Student: The target is the peptidase C14 caspase domain-containing protein from Saccharothrix espanaensis, possibly just one domain of it: MGGQVAVGRFALLIGTNAYADPAYPQLWSPVDDVRRLAAVLRDPDLGGFEVTSCVDRPASEVRYEVAGIAADKRAEDTVLVYISGPRAARP

The starting design is a 94-residue minibinder: QEALNSLAVLVNKKVSKAKLERIKQLLRDYGGGPLEVELPGGKKIKLWPEVIDDEEEGEPSFRLIIRPEEAEADPEDAARAILKILNAVADERL

Computed backbone of the complex, before any changes:
Amino acid sequence: MGGQVAVGRFALLIGTNAYADPAYPQLWSPVDDVRRLAAVLRDPDLGGFEVTSCVDRPASEVRYEVAGIAADKRAEDTVLVYISGPRAARP
Amino acid sequence: QEALNSLAVLVNKKVSKAKLERIKQLLRDYGGGPLEVELPGGKKIKLWPEVIDDEEEGEPSFRLIIRPEEAEADPEDAARAILKILNAVADERL
Repeated sequence: MGGQVAVGRFALLIGTNAYADPAYPQLWSPVDDVRRLAAVLRDPDLGGFEVTSCVDRPASEVRYEVAGIAADKRAEDTVLVYISGPRAARP
Repeated sequence: QEALNSLAVLVNKKVSKAKLERIKQLLRDYGGGPLEVELPGGKKIKLWPEVIDDEEEGEPSFRLIIRPEEAEADPEDAARAILKILNAVADERL
């Protein structure tokens, strides 16, 4: 049961507010949601994920992290990408 | 209208097609519709599974979506529900 390298669990959590309209007060923050989600995922008794967070980072940095999290992973690993941010308006 | 606050995606890059086919079978055996997850204290959260298996849309993936009507759930509860489904998929039982 033990002794072998376990299947890896890797998470990338992306939270961005993208400078919401200052005329509308922010009651909830995707940044806070990411932090609270990370706590559960990272806990070895719960998720056991290796967690990387991108909070309010430039799009180029986010693209780099997205490309990187999947690169060296084995077929049996679990990769989770979670994105939280303002909803896009529908046309 | 409330902002979309979460999207969980499972991506398997090396043998994703085979794993994705197993996930499709699990969802079919489940009977369709949202996955209802019961948490301690009797709370229930619905997660809407989505399988992406179209090469034009990018890498094959499995998503769990929390709809706006469940946006009141604590992020910790959402995380626990996601973990229950991920573990169930890993055990090939839903």

How does it sit?

Tutor: Every structure and binding verdict here comes from computation, with no experiment behind it. The binder's second helix makes most of the contact. Its Pro75, Ala79 and Leu83 lie along a target surface running from Asp33 through Leu37, Val40 and Leu41 to Phe49. Binder Asp74 and Glu76 form salt bridges with target Arg36, and binder Asn87 hydrogen-bonds to target Arg9. This design is our first template, the best so far against which each mutant is judged.

Student: With p.Ala79Pro in the binder, would the complex be more or less stable?

Tutor: Less stable, by prediction. Ala79 rests against target Leu37 and Val40, whereas the mutant has no dependable placement. Proline lacks a backbone amide hydrogen and probably distorts the helix.

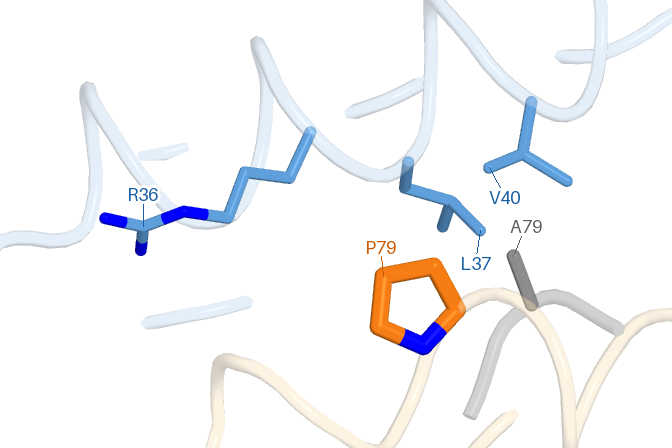
The p.Ala79Pro change near target Arg36, Leu37 and Val40, with the old side chain gray, the new one orange and target residues blue. Each close-up shows one of several predicted models, with close polar atoms joined by dashes; some don't hold up in repeat predictions, and the text doesn't count them.

Student: Is p.Leu7His + p.Glu76Lys a good or bad idea for binding?

Tutor: Bad; predicted binding drops, and the pose becomes uncertain. Leu7, on the binder's first strand, only grazes target Tyr82 and Ile83. Lys76 would put a positive charge where glutamate pairs with target Arg36, a plausible cause, though the changes aren't separated.

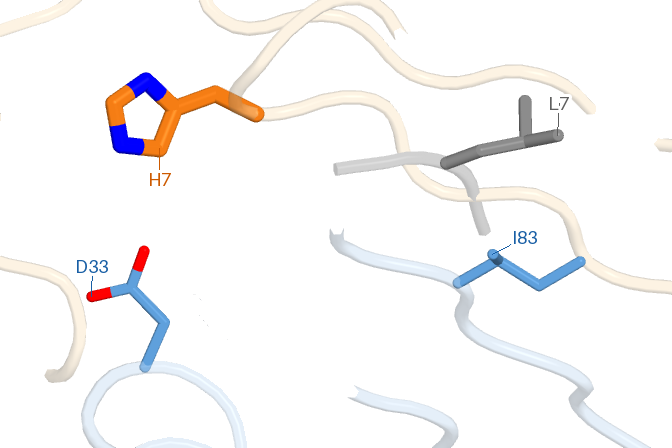
The p.Leu7His change, laid onto the template's pose, near target Asp33 and Ile83.

Student: Should p.Lys13Tyr raise or lower binding?

Tutor: Probably neither. Lys13, on that same strand, has no steady partner, and tyrosine merely brushes target Ala75 and Asp77. The ring seems to find little to grip.

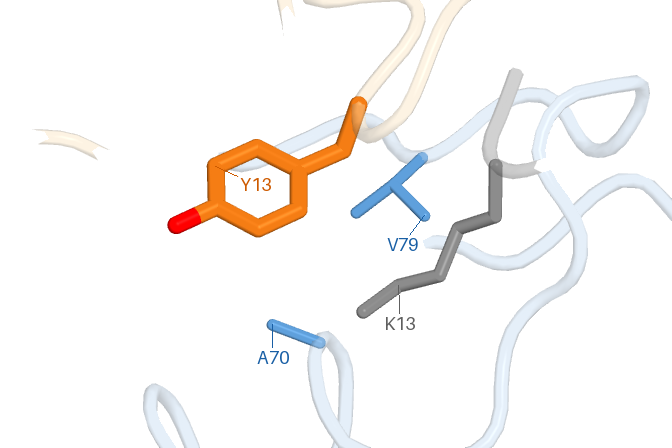
The p.Lys13Tyr change near target Ala70 and Val79, with the template laid onto the mutant's pose.

Student: Does p.Glu76Gln bind more tightly than the template?

Tutor: No, predicted binding is weaker, with no reliable pose. Binder Glu76 lies against target Val40 and Arg36. Glutamine has nearly the same shape but no charge, suggesting that the salt bridge to Arg36 matters.

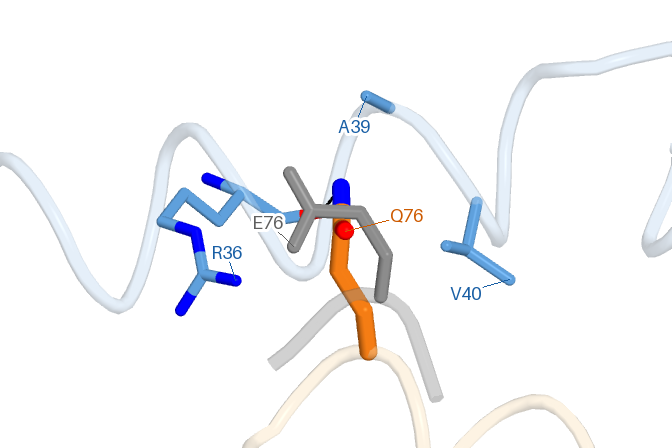
The p.Glu76Gln change near target Arg36, Ala39 and Val40.

Student: How does p.Lys13Pro + p.Lys14Glu compare with the template?

Tutor: It probably matches it. Pro13 skims target Ala70, while loop position 14 goes from packing on target Ala75 to glancing contact with Lys73 and Ala75. Binder Ser6, Ala8 and Leu10 gain backbone hydrogen bonds to target Ile83, Val81 and Val79. That strand pairing brings no clear predicted benefit here, so the template stays.

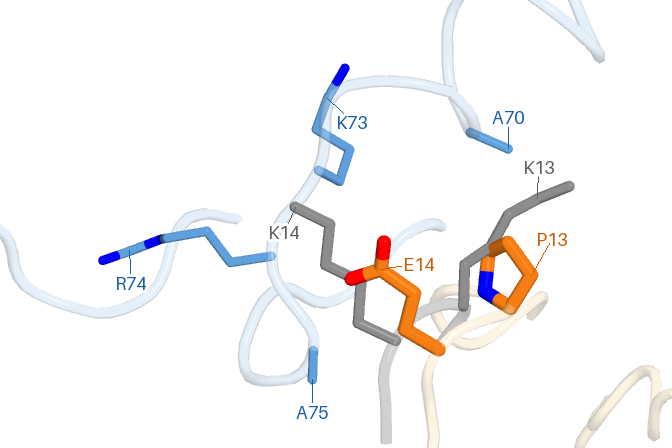
The p.Lys13Pro + p.Lys14Glu changes near target Ala70, Lys73, Arg74 and Ala75.

Student: Would p.Leu10Asn + p.Val11Arg make the complex more or less stable?

Tutor: Less stable in the model, which can no longer place the binder with confidence. Both original residues lightly touch target Val79. Polar replacements may suit that nonpolar strand poorly, but either could be responsible.

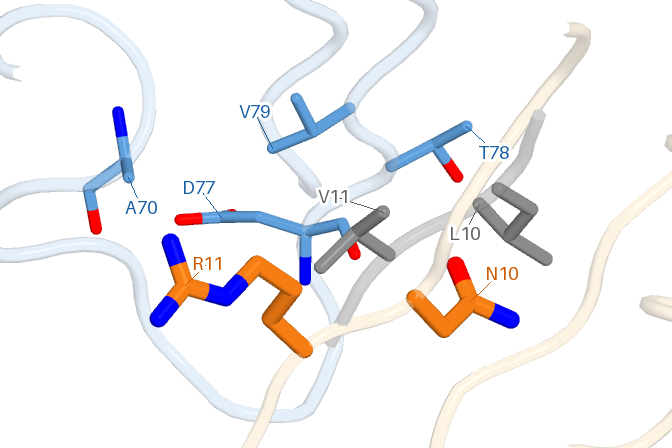
The p.Leu10Asn + p.Val11Arg changes near target Ala70, Asp77, Thr78 and Val79.

Student: And p.Ala3Ser, good idea or bad?

Tutor: Neither, really; predicted binding holds steady. Ala3, in the binder's opening loop, grazes target Arg87, and serine grazes Arg87 and Ala88. An extra hydroxyl at this fringe apparently matters little.

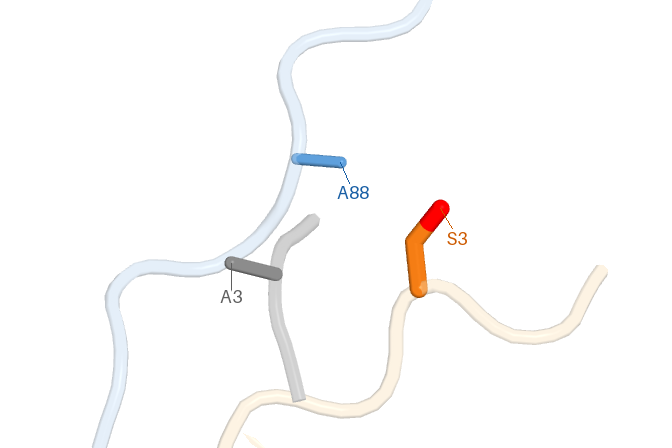
The p.Ala3Ser change near target Ala88, with the template laid onto the mutant's pose.

Student: Would you expect p.Lys13Gly + p.Lys19Arg to raise or lower binding?

Tutor: Lower it, most likely, and no trustworthy pose emerges. Lys13 has no steady contact, and Lys19, in the binder's first helix, only brushes the target's Glu76, so contacts don't explain this. Glycine might loosen the strand, but it isn't tested alone.

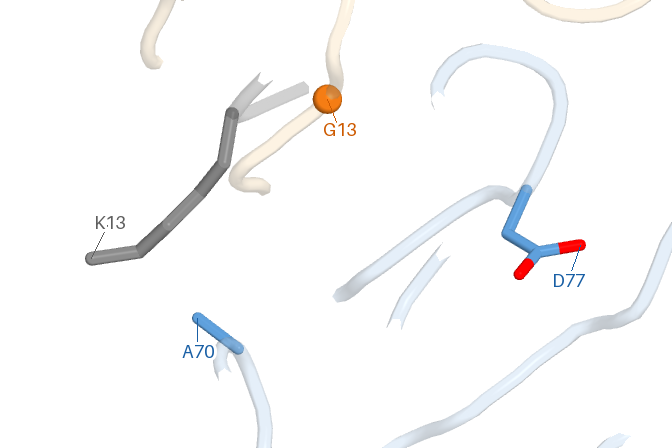
The p.Lys13Gly change, laid onto the template's pose, near target Ala70 and Asp77.

Student: Is p.Ile82Ala a tighter binder?

Tutor: No, it is predicted to be weaker, and its placement is unclear. Ile82, on the second helix, makes only slight contact with target Leu80. Its nonpolar bulk may support the binder's own packing as well as the interface.

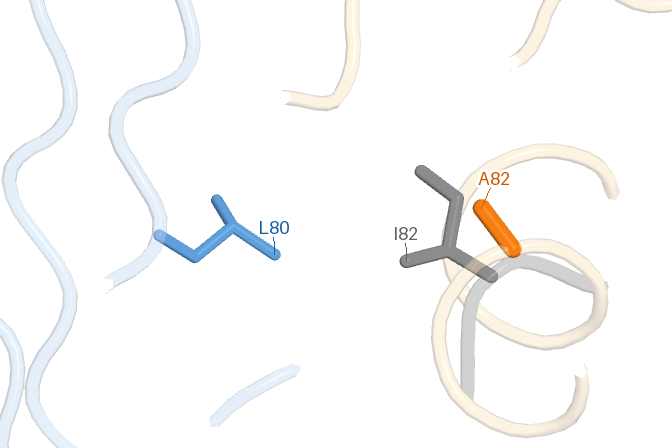
The p.Ile82Ala change near target Leu80.

Student: What is your assessment of p.Leu86Trp?

Tutor: It probably underperforms the template. Leu86, further along that helix, just reaches target Phe49, while the mutant finds no convincing pose. A broad, rigid indole may be hard to accommodate there.

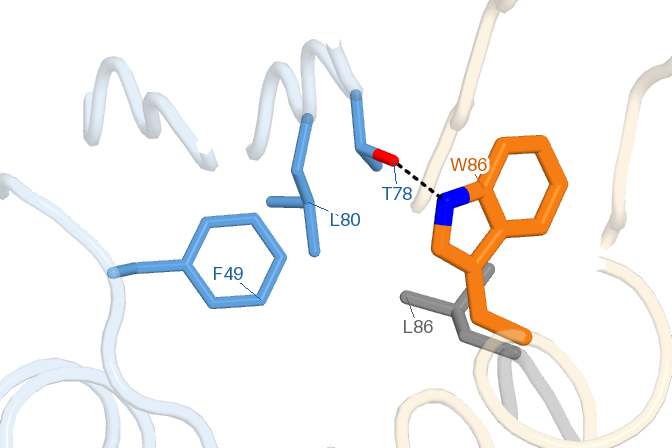
The p.Leu86Trp change near target Phe49, Thr78 and Leu80.

Student: Is the complex more or less stable with p.Asp74Glu + p.Ala79Asp?

Tutor: Far less stable, as modelled, with no credible pose. Glu74 keeps the charge that pairs with target Arg36 but lengthens its reach. Asp79 would press a charge against nonpolar target Leu37 and Val40, which seems the likelier problem, though neither change is isolated.

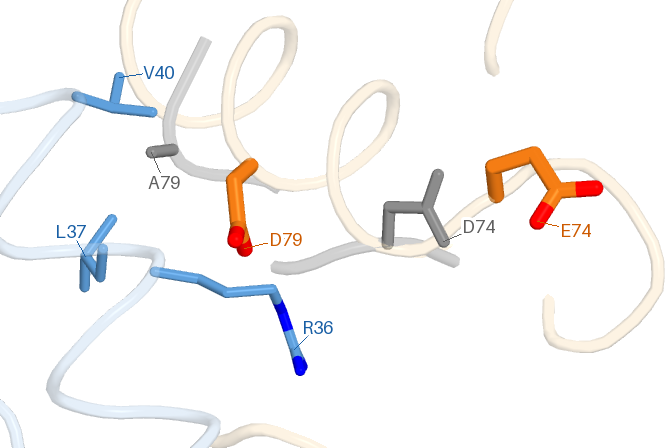
The p.Asp74Glu + p.Ala79Asp changes near target Arg36, Leu37 and Val40.

Student: Good idea or bad: p.Asn12Phe?

Tutor: Good; predicted affinity rises. Yet neither asparagine nor phenylalanine at this strand position contacts the target steadily. The gains are elsewhere, with binder Ala8, Leu10 and Arg80 settling against target Tyr82, Leu80 and Val40, respectively. Phenylalanine favors strands and may act indirectly by steadying this one. This mutant becomes the template.

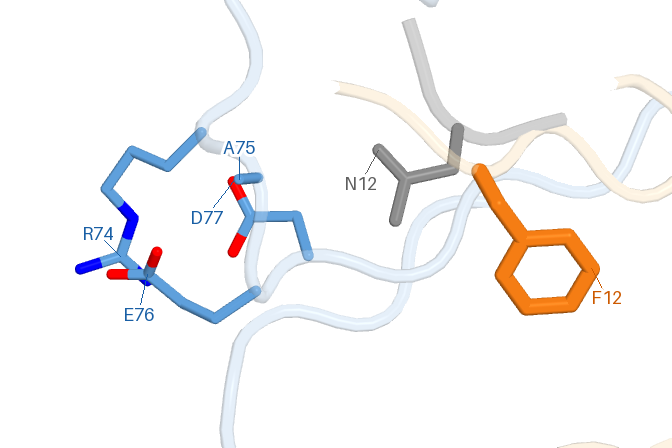
The p.Asn12Phe change near target Arg74, Ala75, Glu76 and Asp77.

Student: Relative to that template, should p.Ser6Tyr + p.Ile82Leu raise or lower binding?

Tutor: It would likely leave it unchanged. Both positions lean on target Tyr82 before and after. Binder Lys13 gains packing with target Ala70, but binder Ala8 and Arg80 lose theirs with target Tyr82 and Val40. The trade looks even, and neither change is kept.

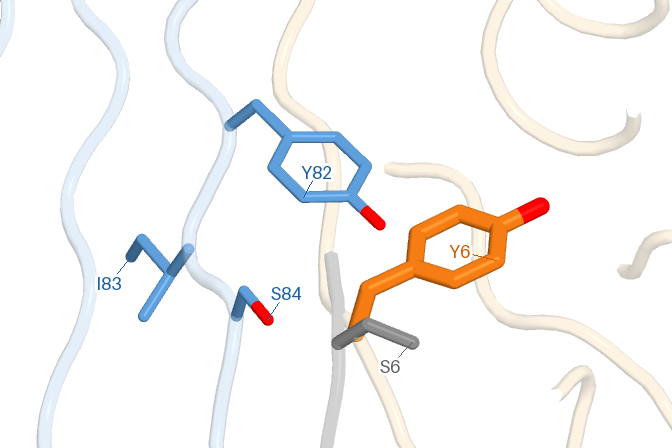
The p.Ser6Tyr change near target Tyr82, Ile83 and Ser84.

Student: Does p.Ala8Val + p.Leu83Glu bind more tightly?

Tutor: No, predicted binding is far weaker, and the pose is unresolved. Binder Ala8 lies against target Tyr82, and Leu83 against target Leu41, Leu46 and Gly47. Burying glutamate in that greasy patch should be costly, although valine's added bulk could contribute too.

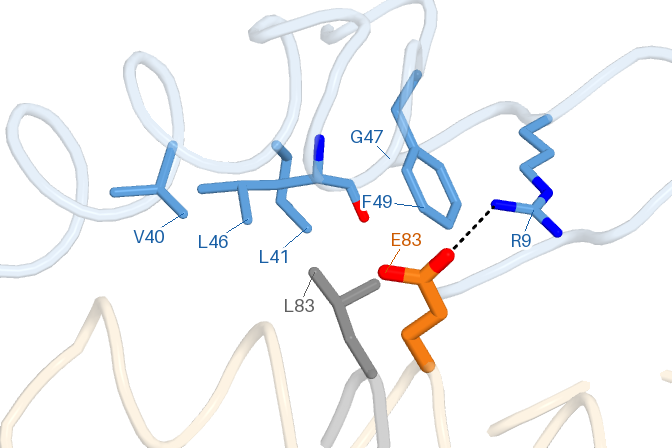
The p.Leu83Glu change near target Arg9, Val40, Leu41, Leu46, Gly47 and Phe49.

Student: How do you rate p.Leu7Tyr + p.Leu86Lys?

Tutor: It probably outperforms the template. Tyr7 keeps leucine's backbone hydrogen bond and packing with target Ile83. Lys86 likewise keeps the packing on target Phe49 and Thr78, presumably through its carbon chain, but brings a like charge near target Arg9. These contacts don't explain the gain, and neither change can take sole credit. Both enter the template.

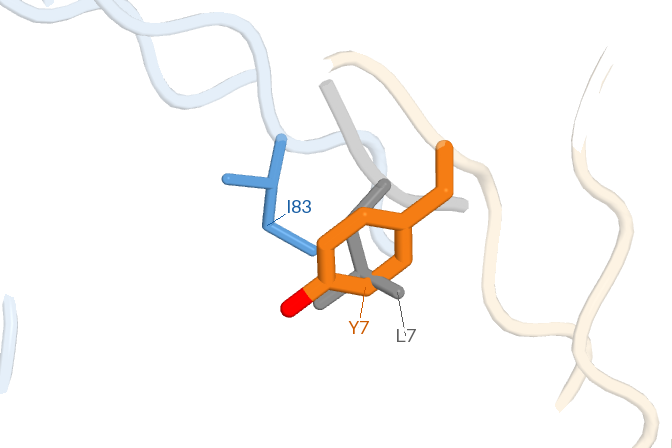
The p.Leu7Tyr change near target Ile83.

Student: Would p.Ser6Arg leave the complex more or less stable?

Tutor: More stable, the prediction says. Ser6 packs on target Tyr82; arginine keeps that, adds Ser84 and forms a salt bridge with target Asp33. Binder Asn5 gains a backbone hydrogen bond to target Gly85, and binder Asp74 and Pro75 meet target Trp28, though Asp74 loses its bridge to Arg36. The earlier mutant carrying Tyr6 showed no gain, so reaching Asp33 with a positive charge plausibly helps. Arg6 joins the template.

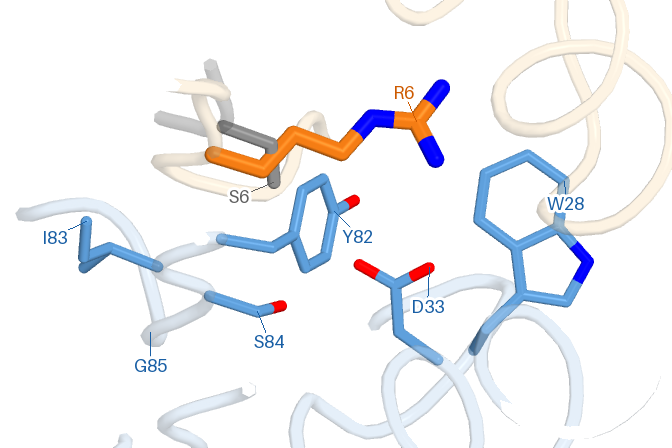
The p.Ser6Arg change near target Trp28, Asp33, Tyr82, Ile83, Ser84 and Gly85.

Student: Is p.Lys13Pro alone a good or bad idea now?

Tutor: Neither; computed binding stays about level. Lys13 now hydrogen-bonds to the backbone of target Ala70, and proline exchanges that for packing on target Lys73. Binder Lys14 gains a hydrogen bond to that lysine's backbone, while binder Arg6 shifts from packing to hydrogen bonding with target Tyr82. These exchanges seem to cancel, and Lys13 stays.

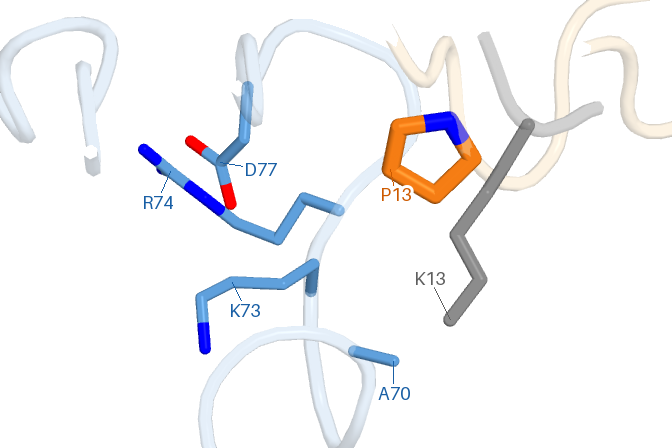
The p.Lys13Pro change near target Ala70, Lys73, Arg74 and Asp77.

Student: Is p.Val11Phe expected to raise or lower binding?

Tutor: Neither, most likely. Phenylalanine keeps valine's backbone hydrogen bond and packing with target Val79 and also reaches Val81. Binder Ala3 gains a backbone hydrogen bond to target Arg87, and binder Arg6 again swaps packing for a hydrogen bond with target Tyr82. More contact brings no clear predicted gain, so Val11 remains.

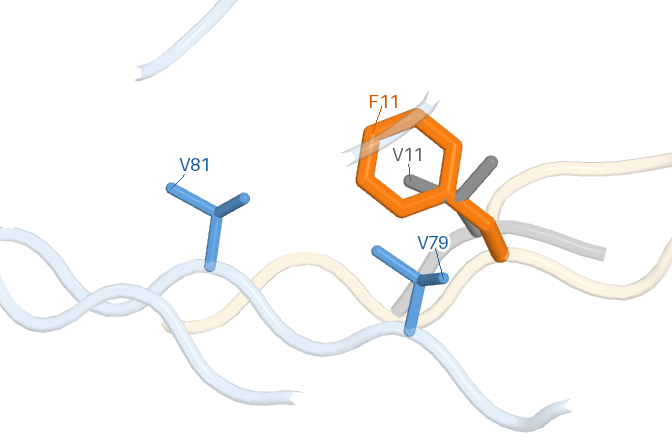
The p.Val11Phe change near target Val79 and Val81.

Student: Which design comes out best overall?

Tutor: The one carrying p.Ser6Arg + p.Leu7Tyr + p.Asn12Phe + p.Leu86Lys, predicted to bind far better than the start, with a confidently modelled interface: QEALNRYAVLVFKKVSKAKLERIKQLLRDYGGGPLEVELPGGKKIKLWPEVIDDEEEGEPSFRLIIRPEEAEADPEDAARAILKIKNAVADERL

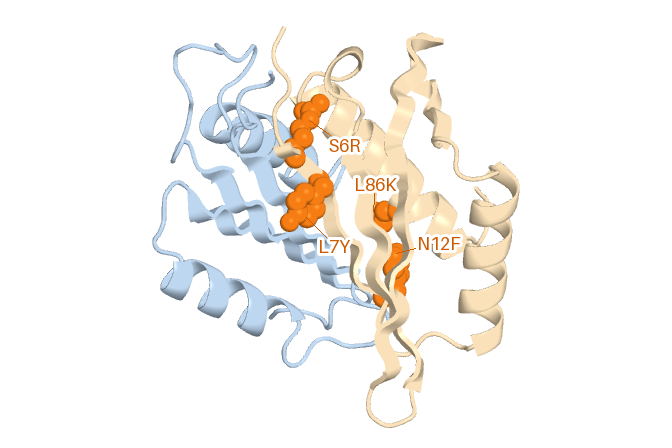
The whole final complex, with the target pale blue, the binder pale orange and side chains that differ from the start as orange spheres.

Student: So what does this target want from a binder?

Tutor: The predictions favor a strand and a helix working together. Binder Asn5, Tyr7, Val9 and Val11 pair through their backbones with target Gly85, Ile83, Val81 and Val79. Along that strand they favor arginine at 6 to reach target Asp33, nonpolar residues at 10 and 11, and phenylalanine at 12, apparently for indirect support. Position 13 tolerates tyrosine or proline.

On the binder's helix, they favor a negative charge at 76 for target Arg36, small alanine at 79 against target Leu37 and Val40, a sizeable aliphatic residue at 82, and leucine at 83 for the patch around target Leu41, Leu46 and Phe49. Lysine at 86 works alongside Tyr7.

They argue against neutralizing binder Glu76, putting proline at 79, shrinking 82 to alanine or placing tryptophan at 86. Acidic residues at 79 or 83 appear in the mutants with the largest predicted losses, each beside another change, so those positions look best kept nonpolar.